# A nanobody against a CENP-V/GFA domain

The target is a CENP-V/GFA domain-containing protein, possibly just one domain of it.

Target sequence: MIYQGSCHCGAITFEVEAPDEVEVENCNCSICNMSGFLHLIVPQHHFRLISGADNITTYTFNTGVAKHTFCKTCGIKPFYIPRSNPDGVDVNLRCLTPQPKAVKIVAFDGQNWEQHAYTLAHKSL

Starting nanobody: EVQLVESGGGLVQAGGSLRLSCVASGITLGNGSMAWYRQPPGNERDWVATIADGVTYYADSVKGRFTVSRDNAKNTLYLQMNSLEPEDTATYYCWDLRENIWGQGTLVTVSS

Here is the predicted structure of the unmutated complex.
Amino acid sequence: MIYQGSCHCGAITFEVEAPDEVEVENCNCSICNMSGFLHLIVPQHHFRLISGADNITTYTFNTGVAKHTFCKTCGIKPFYIPRSNPDGVDVNLRCLTPQPKAVKIVAFDGQNWEQHAYTLAHKSL
Amino acid sequence: EVQLVESGGGLVQAGGSLRLSCVASGITLGNGSMAWYRQPPGNERDWVATIADGVTYYADSVKGRFTVSRDNAKNTLYLQMNSLEPEDTATYYCWDLRENIWGQGTLVTVSS
Repeated sequence: MIYQGSCHCGAITFEVEAPDEVEVENCNCSICNMSGFLHLIVPQHHFRLISGADNITTYTFNTGVAKHTFCKTCGIKPFYIPRSNPDGVDVNLRCLTPQPKAVKIVAFDGQNWEQHAYTLAHKSL
Repeated sequence: EVQLVESGGGLVQAGGSLRLSCVASGITLGNGSMAWYRQPPGNERDWVATIADGVTYYADSVKGRFTVSRDNAKNTLYLQMNSLEPEDTATYYCWDLRENIWGQGTLVTVSS
């Protein structure tokens, strides 16, 4: 299933291949909580940036492995490269149109990231 | 430091072919997601093609005419452009998703 994605102002657009039924993570870490991000982790070849690469601003902190990417115009975080899956793309489910037919939201303890990150590794294979 | 350098642009007649190269340094291309974009004069950058983990995707406007490929031994991304049209005139950029970096661009001009 191919989904269309964008930030709010439309400057960044992309496509995501994902199943009709998905499981997404609601992470309790501060940046995820502040951004309202629902984690749909996909392999890199299931993600295509269509427009707006020059409208992406990147924020890194701590180890710098996670590349938090935002629209520099409207501030929306439509996707990023997660620490758990540096070879994948973490897509904000909220930015997709249409939404997947079935969505299971599961809690993820990102405050204890190192203890739990291995449970997500398979999602970017 | 990570850099991408495009080359191979130039002036070509409509119907002709060009092969663009994007050489990476400071990063190993591997299976990472990389893409070609182009910026026609006076316009925004448009997506052209993506390669990730051996899978390729193309914009409708170039499908069947352009081929993206990668040579990891040379740490180089390629764009083979065939059946060029004047509308393909643009500065072509390679882009790396992991580092969110761009090359400097290489100009392609297609004359009628």

Numbering is sequential along each chain, not by an antibody scheme. The site centres on target residues Gln44 to Ala53, where a strand runs between helical segments. Every structure and binding effect here comes from computation, not experiment.

Initially, the binder's CDR2 loop lies against target His45 and Arg48, and its CDR3 against Phe47, Leu49 and Ala53. Each step modifies the current lead, the best design so far.

## CDR3 and its neighbouring loops

If the binder is given Trp95Leu and Leu97Val, it is predicted to bind worse. These CDR3 positions originally cover target Leu49 and Ala53 (Trp95) and Phe47 (Leu97). Smaller side chains may leave this hydrophobic patch underfilled, but the variant has no reliable pose to confirm that.

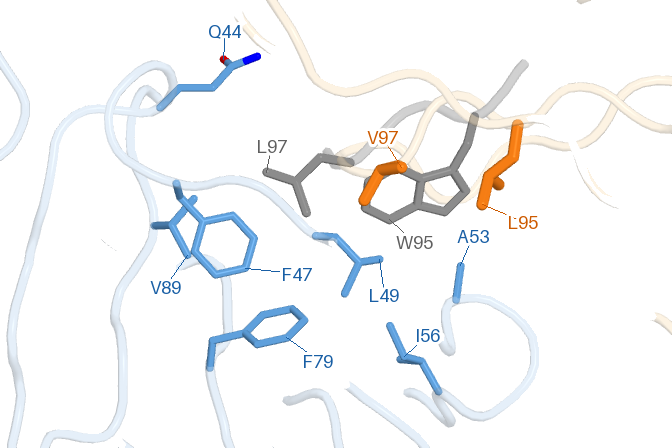
Trp95Leu and Leu97Val near target Phe47, Leu49 and Ala53, with old side chains gray, new ones orange and target residues blue. Throughout, dashed lines are the polar contacts of just the one model drawn; the text goes by what most predictions agree on, which may be fewer bonds.

Computed for Ser33Asp with Trp95Tyr: weaker binding. Ser33, in CDR1, hydrogen-bonds through its backbone to target Gln44. Aspartate adds a charge there, while tyrosine offers Leu49 and Ala53 a smaller ring. The model cannot place this variant confidently, and either replacement could be responsible.

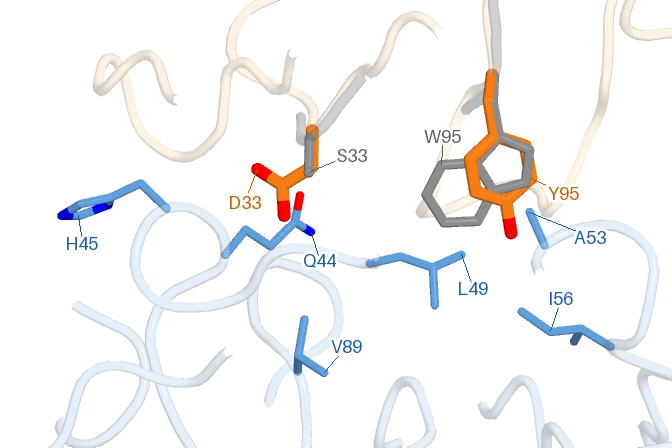
Ser33Asp and Trp95Tyr, laid onto the earlier pose, near target Gln44, Leu49 and Ala53.

Computationally, the binder carrying Tyr57Leu and Asn100His compares unfavorably with the current lead. CDR2's Tyr57 rests on target Arg48, and CDR3's Asn100 hydrogen-bonds to target Thr58. Losing the ring or the amide might matter, though the resulting pose is too uncertain to tell.

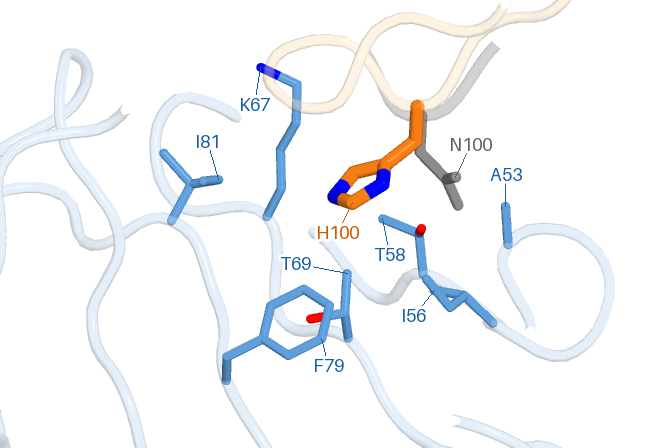
Asn100His near target Thr58 and Lys67.

With Gly32Tyr and Leu97Thr, the binder is expected to bind worse. Gly32 in CDR1 only grazes target Gln44, and tyrosine adds considerable bulk; threonine brings polarity to the position facing Phe47. No dependable pose emerges, so the starting design remains the current lead.

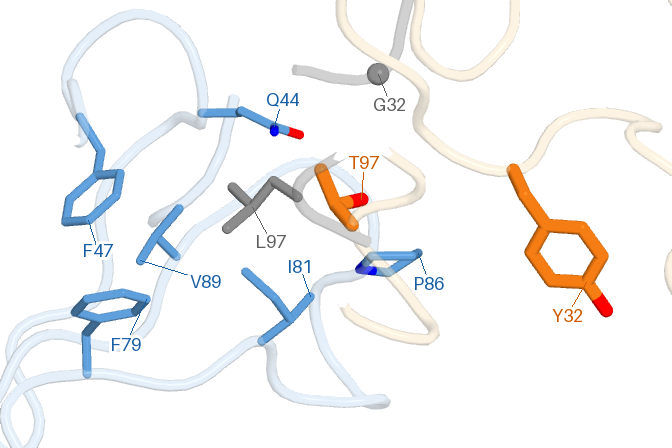
Gly32Tyr and Leu97Thr near target Gln44 and Phe47.

## CDR2 and CDR1 along the target strand

For Thr50Tyr, computed binding is about unchanged. This CDR2 threonine lies against target Arg48, and the larger tyrosine also reaches Leu49. Binder Ser33 gains a hydrogen bond to Gln44, but framework Trp47 loses contact with target Ile50. The gains and loss may cancel, and Thr50 stays.

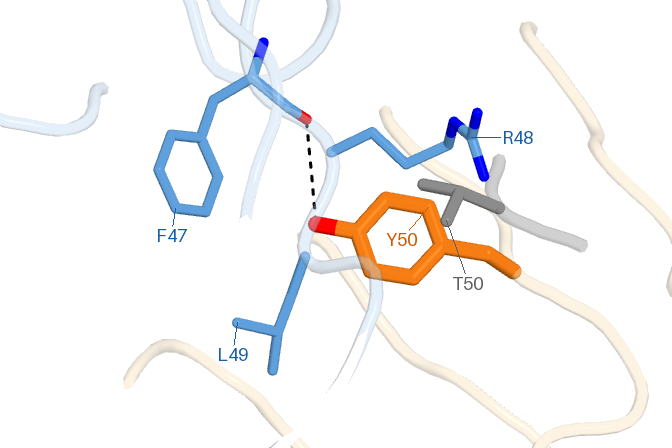
Thr50Tyr beside target Phe47, Arg48 and Leu49.

Computationally, the binder carrying Asp53Gln compares favorably with the current lead and replaces it. The CDR2 aspartate only rests on target His45. Glutamine packs against His45 and Arg48, and hydrogen-bonds to Arg48 and the backbone of Gln44, His45 and Phe47. Its longer reach and ability to donate hydrogen bonds probably suit this exposed backbone.

Other contacts shift too. Binder Ser33 now hydrogen-bonds to the target's Leu49 backbone, while framework Tyr37 and Trp47 meet target Asp54 and Ser51, respectively.

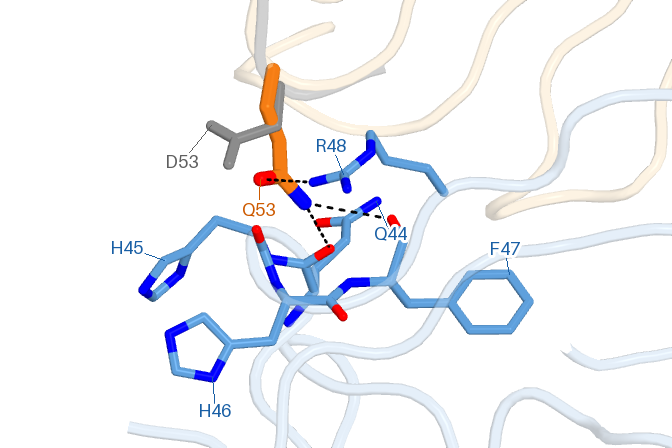
Asp53Gln beside target Gln44, His45, Phe47 and Arg48, with the old binder laid onto the new pose.

Given Ser33Thr, the binder is predicted to bind worse. Serine both hydrogen-bonds to and packs against target Leu49. Threonine keeps the hydroxyl, so its extra methyl may crowd the strand, although the variant's placement is uncertain.

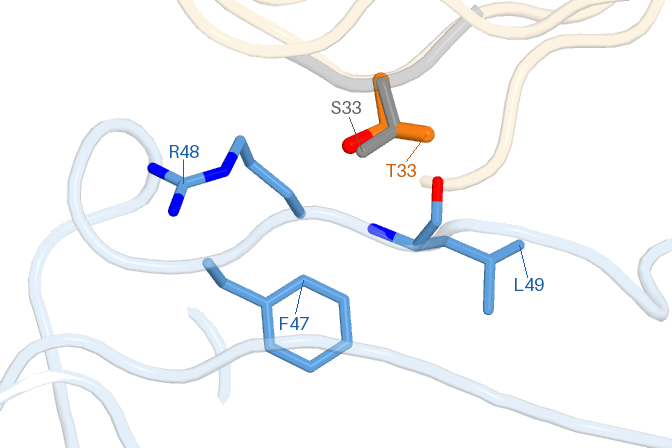
Ser33Thr, laid onto the earlier pose, beside target Phe47, Arg48 and Leu49.

Computed for Val55Pro: much weaker binding. Val55 in CDR2 leans on target Arg48. Proline restricts the backbone and removes its NH group, which could distort the loop; there is no trustworthy pose to check.

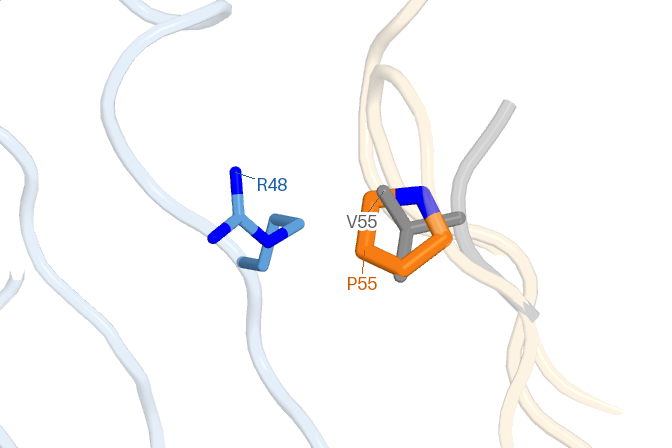
Val55Pro, laid onto the earlier pose, beside target Arg48.

## The hydrophobic patch and CDR1

The binder carrying Asn31Leu and Leu97Phe is computed to bind far better, and it becomes the current lead. CDR1 position 31 has no persistent target contact before or after. Leu97 by now touches target Phe47, Phe79 and Ile81, and phenylalanine extends that coverage to Leu49 and Val89. Neighbouring binder Arg98 gains hydrogen bonds to Gln44 and the Gly88 backbone, and lies against Ile81. A ring filling the hydrophobic patch is a plausible explanation, but neither replacement is tested alone.

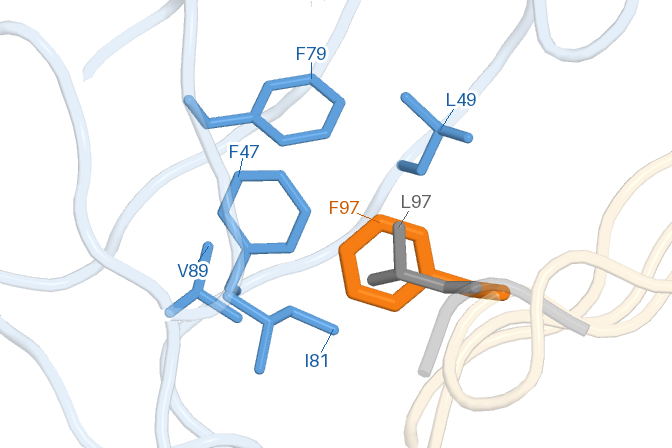
Leu97Phe among target Phe47, Leu49, Phe79, Ile81 and Val89.

If this lead is given Ser33Thr, it is expected to bind far worse. Threonine loses serine's bond to the Leu49 backbone and only brushes target Phe47, Arg48 and Leu49. Binder Gln53 loses its bond to the Phe47 backbone, and Arg98 lets go of Gln44. A new salt bridge from binder Glu99 to target Lys67 does not compensate. One methyl group seems enough to unsettle the surrounding fit.

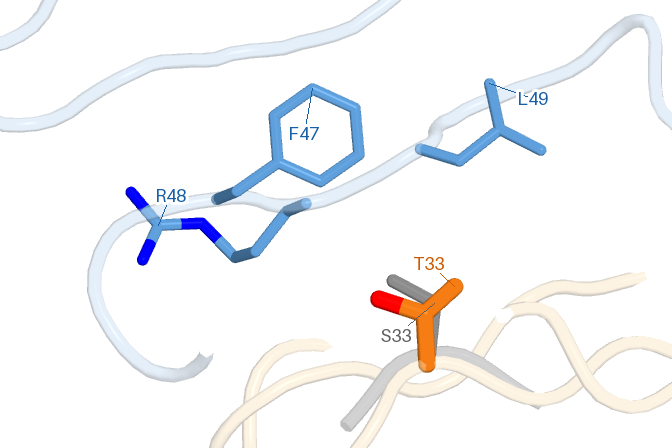
Ser33Thr beside target Phe47, Arg48 and Leu49.

Computed for Met34Thr: tighter binding, making this the current lead. Neither side chain at this CDR1 position touches the target consistently, so contacts do not explain the gain. An indirect effect on the loop is possible.

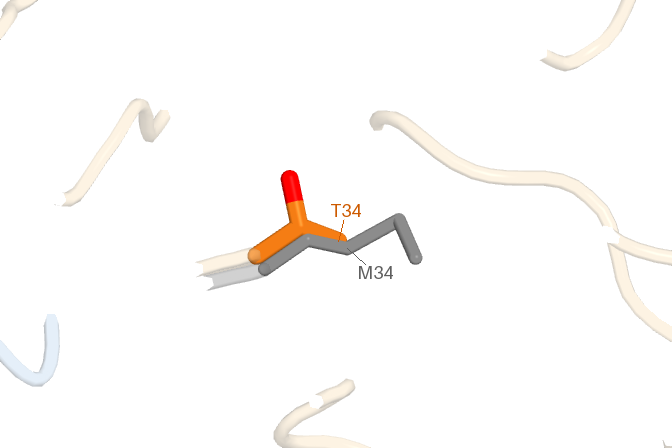
Met34Thr, with no target residue close enough to draw.

## Backbone contacts and surrounding side chains

Computationally, the binder carrying Thr50Met and Arg98Phe compares very unfavorably with the current lead. Binder Thr50 now packs against target Ile50 and hydrogen-bonds to its backbone, while Arg98 bonds to Gln44 and Gly88. Neither new side chain can donate such bonds. With no reliable pose, their separate effects are unclear.

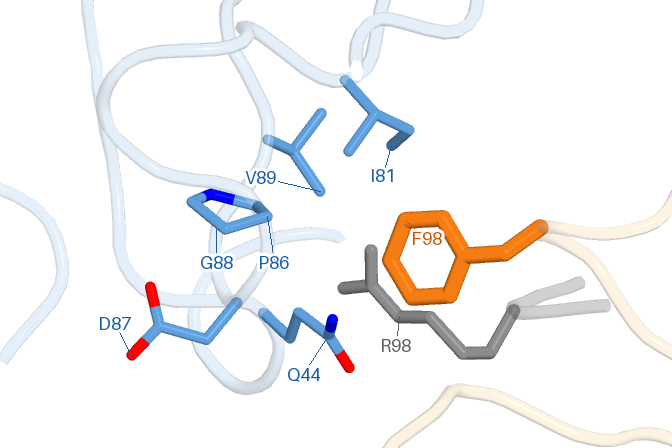
Arg98Phe near target Gln44, Ile81 and Gly88.

Given Ser33Val, the binder is predicted to bind far worse. Valine is branched like threonine and also lacks a hydroxyl to offer the target's Leu49 backbone. Both features may hurt, though the model finds no convincing placement.

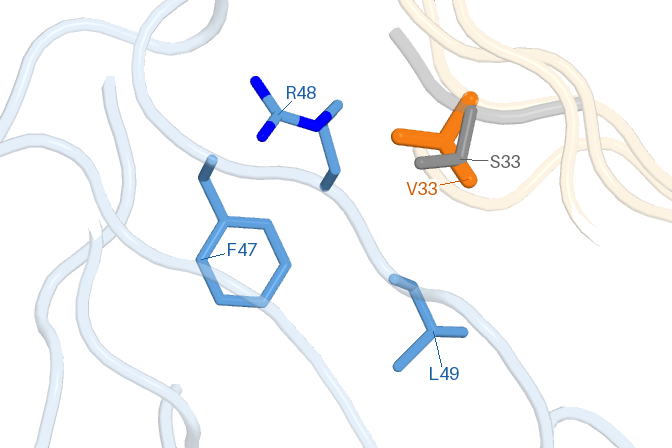
Ser33Val, laid onto the earlier pose, beside target Phe47, Arg48 and Leu49.

Computed for Thr50Ile: much weaker binding, with an uncertain pose. Isoleucine keeps threonine's branching but has no hydroxyl, suggesting that the bond to the target's Ile50 backbone matters. Tyrosine was tolerated earlier, but it carries a hydroxyl, and position 50 then faced Arg48.

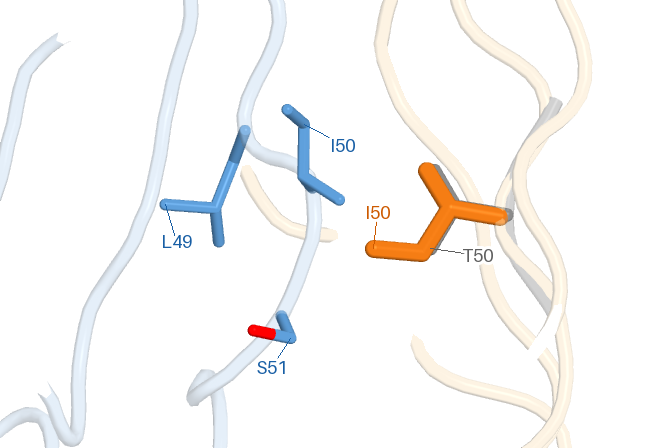
Thr50Ile, laid onto the earlier pose, beside target Leu49, Ile50 and Ser51.

The binder carrying Phe97Gly and Arg98Tyr is computed to bind far worse than the current lead. Glycine gives up the ring's contacts with target Phe47, Leu49, Phe79 and Val89. Tyrosine only skims Gln44, losing arginine's hydrogen bonds and its contact with Ile81. Binder Gln53 gains a bond to the His45 backbone, apparently too little to offset these combined CDR3 losses.

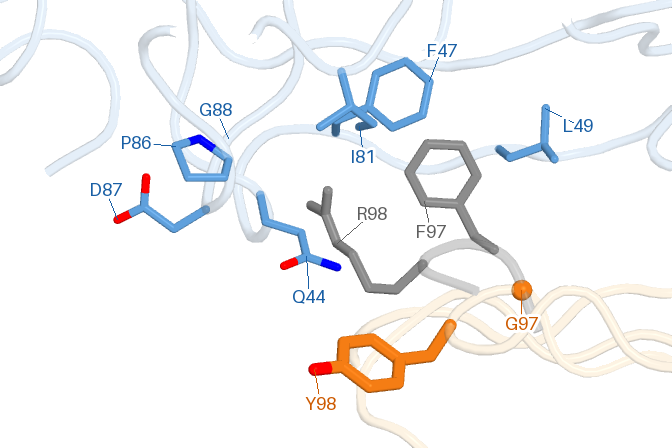
Phe97Gly and Arg98Tyr near target Gln44, Phe47, Leu49 and Ile81.

If the binder is given Ser33Gly, it is expected to bind far worse. Serine's bond and packing at target Leu49 disappear, and glycine makes no lasting contact. Smallness alone therefore seems insufficient: the position appears to need a hydroxyl without a branch.

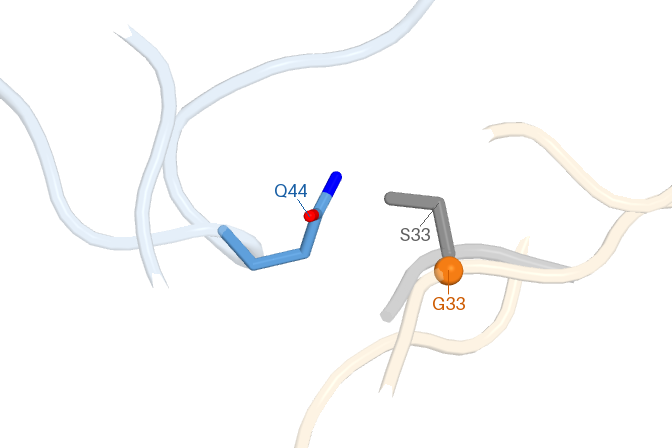
Ser33Gly with target Gln44, the old binder laid onto the new pose.

Computed for Ser33Ile with Ala52Trp: much weaker binding. Isoleucine removes the hydroxyl beside target Leu49, and tryptophan replaces a small CDR2 residue resting on Arg48. The pose is unresolved, and because other Ser33 replacements already do poorly alone, this says little about tryptophan.

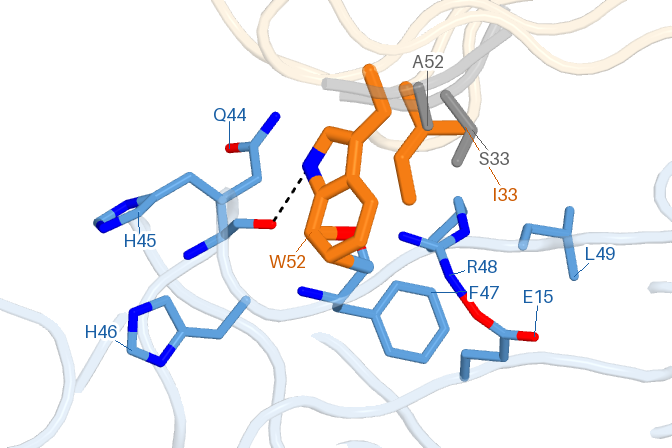
Ser33Ile and Ala52Trp near target His45, Arg48 and Leu49.

The binder carrying Val55Ile is computed to bind comparably to the current lead, so valine stays. Both side chains rest on target Arg48. Unlike proline, isoleucine preserves valine's backbone chemistry, and its extra carbon appears to add little.

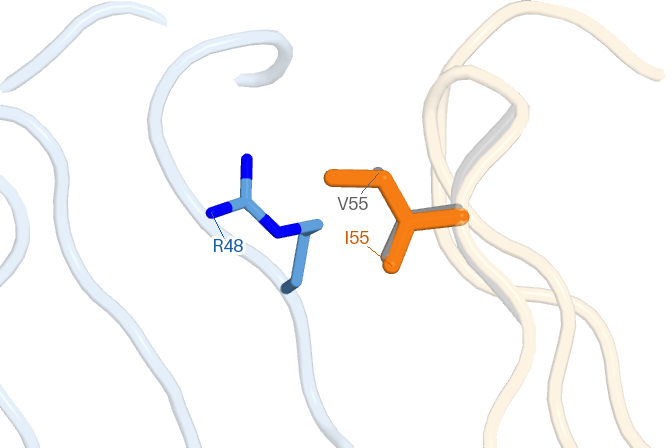
Val55Ile beside target Arg48.

## What this surface asks of a binder

The best design carries Asn31Leu, Met34Thr, Asp53Gln and Leu97Phe. Its modelled interface is confident, and its predicted binding is far better than the starting design's.

Final sequence: EVQLVESGGGLVQAGGSLRLSCVASGITLGLGSTAWYRQPPGNERDWVATIAQGVTYYADSVKGRFTVSRDNAKNTLYLQMNSLEPEDTATYYCWDFRENIWGQGTLVTVSS

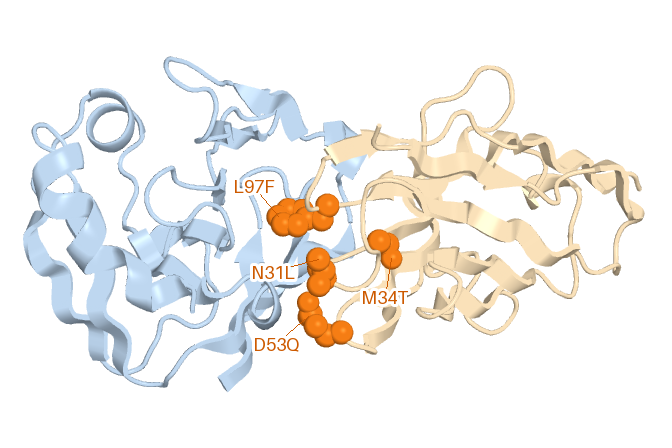
The whole final complex, with the target pale blue, the binder pale orange and the changed side chains as orange spheres.

The predictions favor large hydrophobic side chains over the target's nonpolar patch: binder Phe97 against Phe47, Leu49, Phe79 and Val89, and Trp95 against Leu49 and Ala53. Alongside them, Arg98 supplies a long hydrogen-bond donor for Gln44 and Gly88. The evidence for these positions comes only from paired replacements.

Along the target strand, the predictions favor small hydroxyl residues, with binder Ser33 bonding to the Leu49 backbone and Thr50 to the Ile50 backbone. Near target His45 and Arg48, glutamine is preferred to aspartate at binder position 53, although only its packing persists in the final model. Arg48 also meets valine or isoleucine at position 55, and Tyr57, which hydrogen-bonds to it and to target Glu15. Framework Tyr37, Trp47 and Trp102 cover the target from Ile50 to Asp54. Binder Thr34 is favored without any steady contact.

The predictions argue against branching or removing the side chain at binder position 33, purely nonpolar replacements at 50, proline at 55, and combinations that shrink the hydrophobic CDR3 residues or give up Arg98.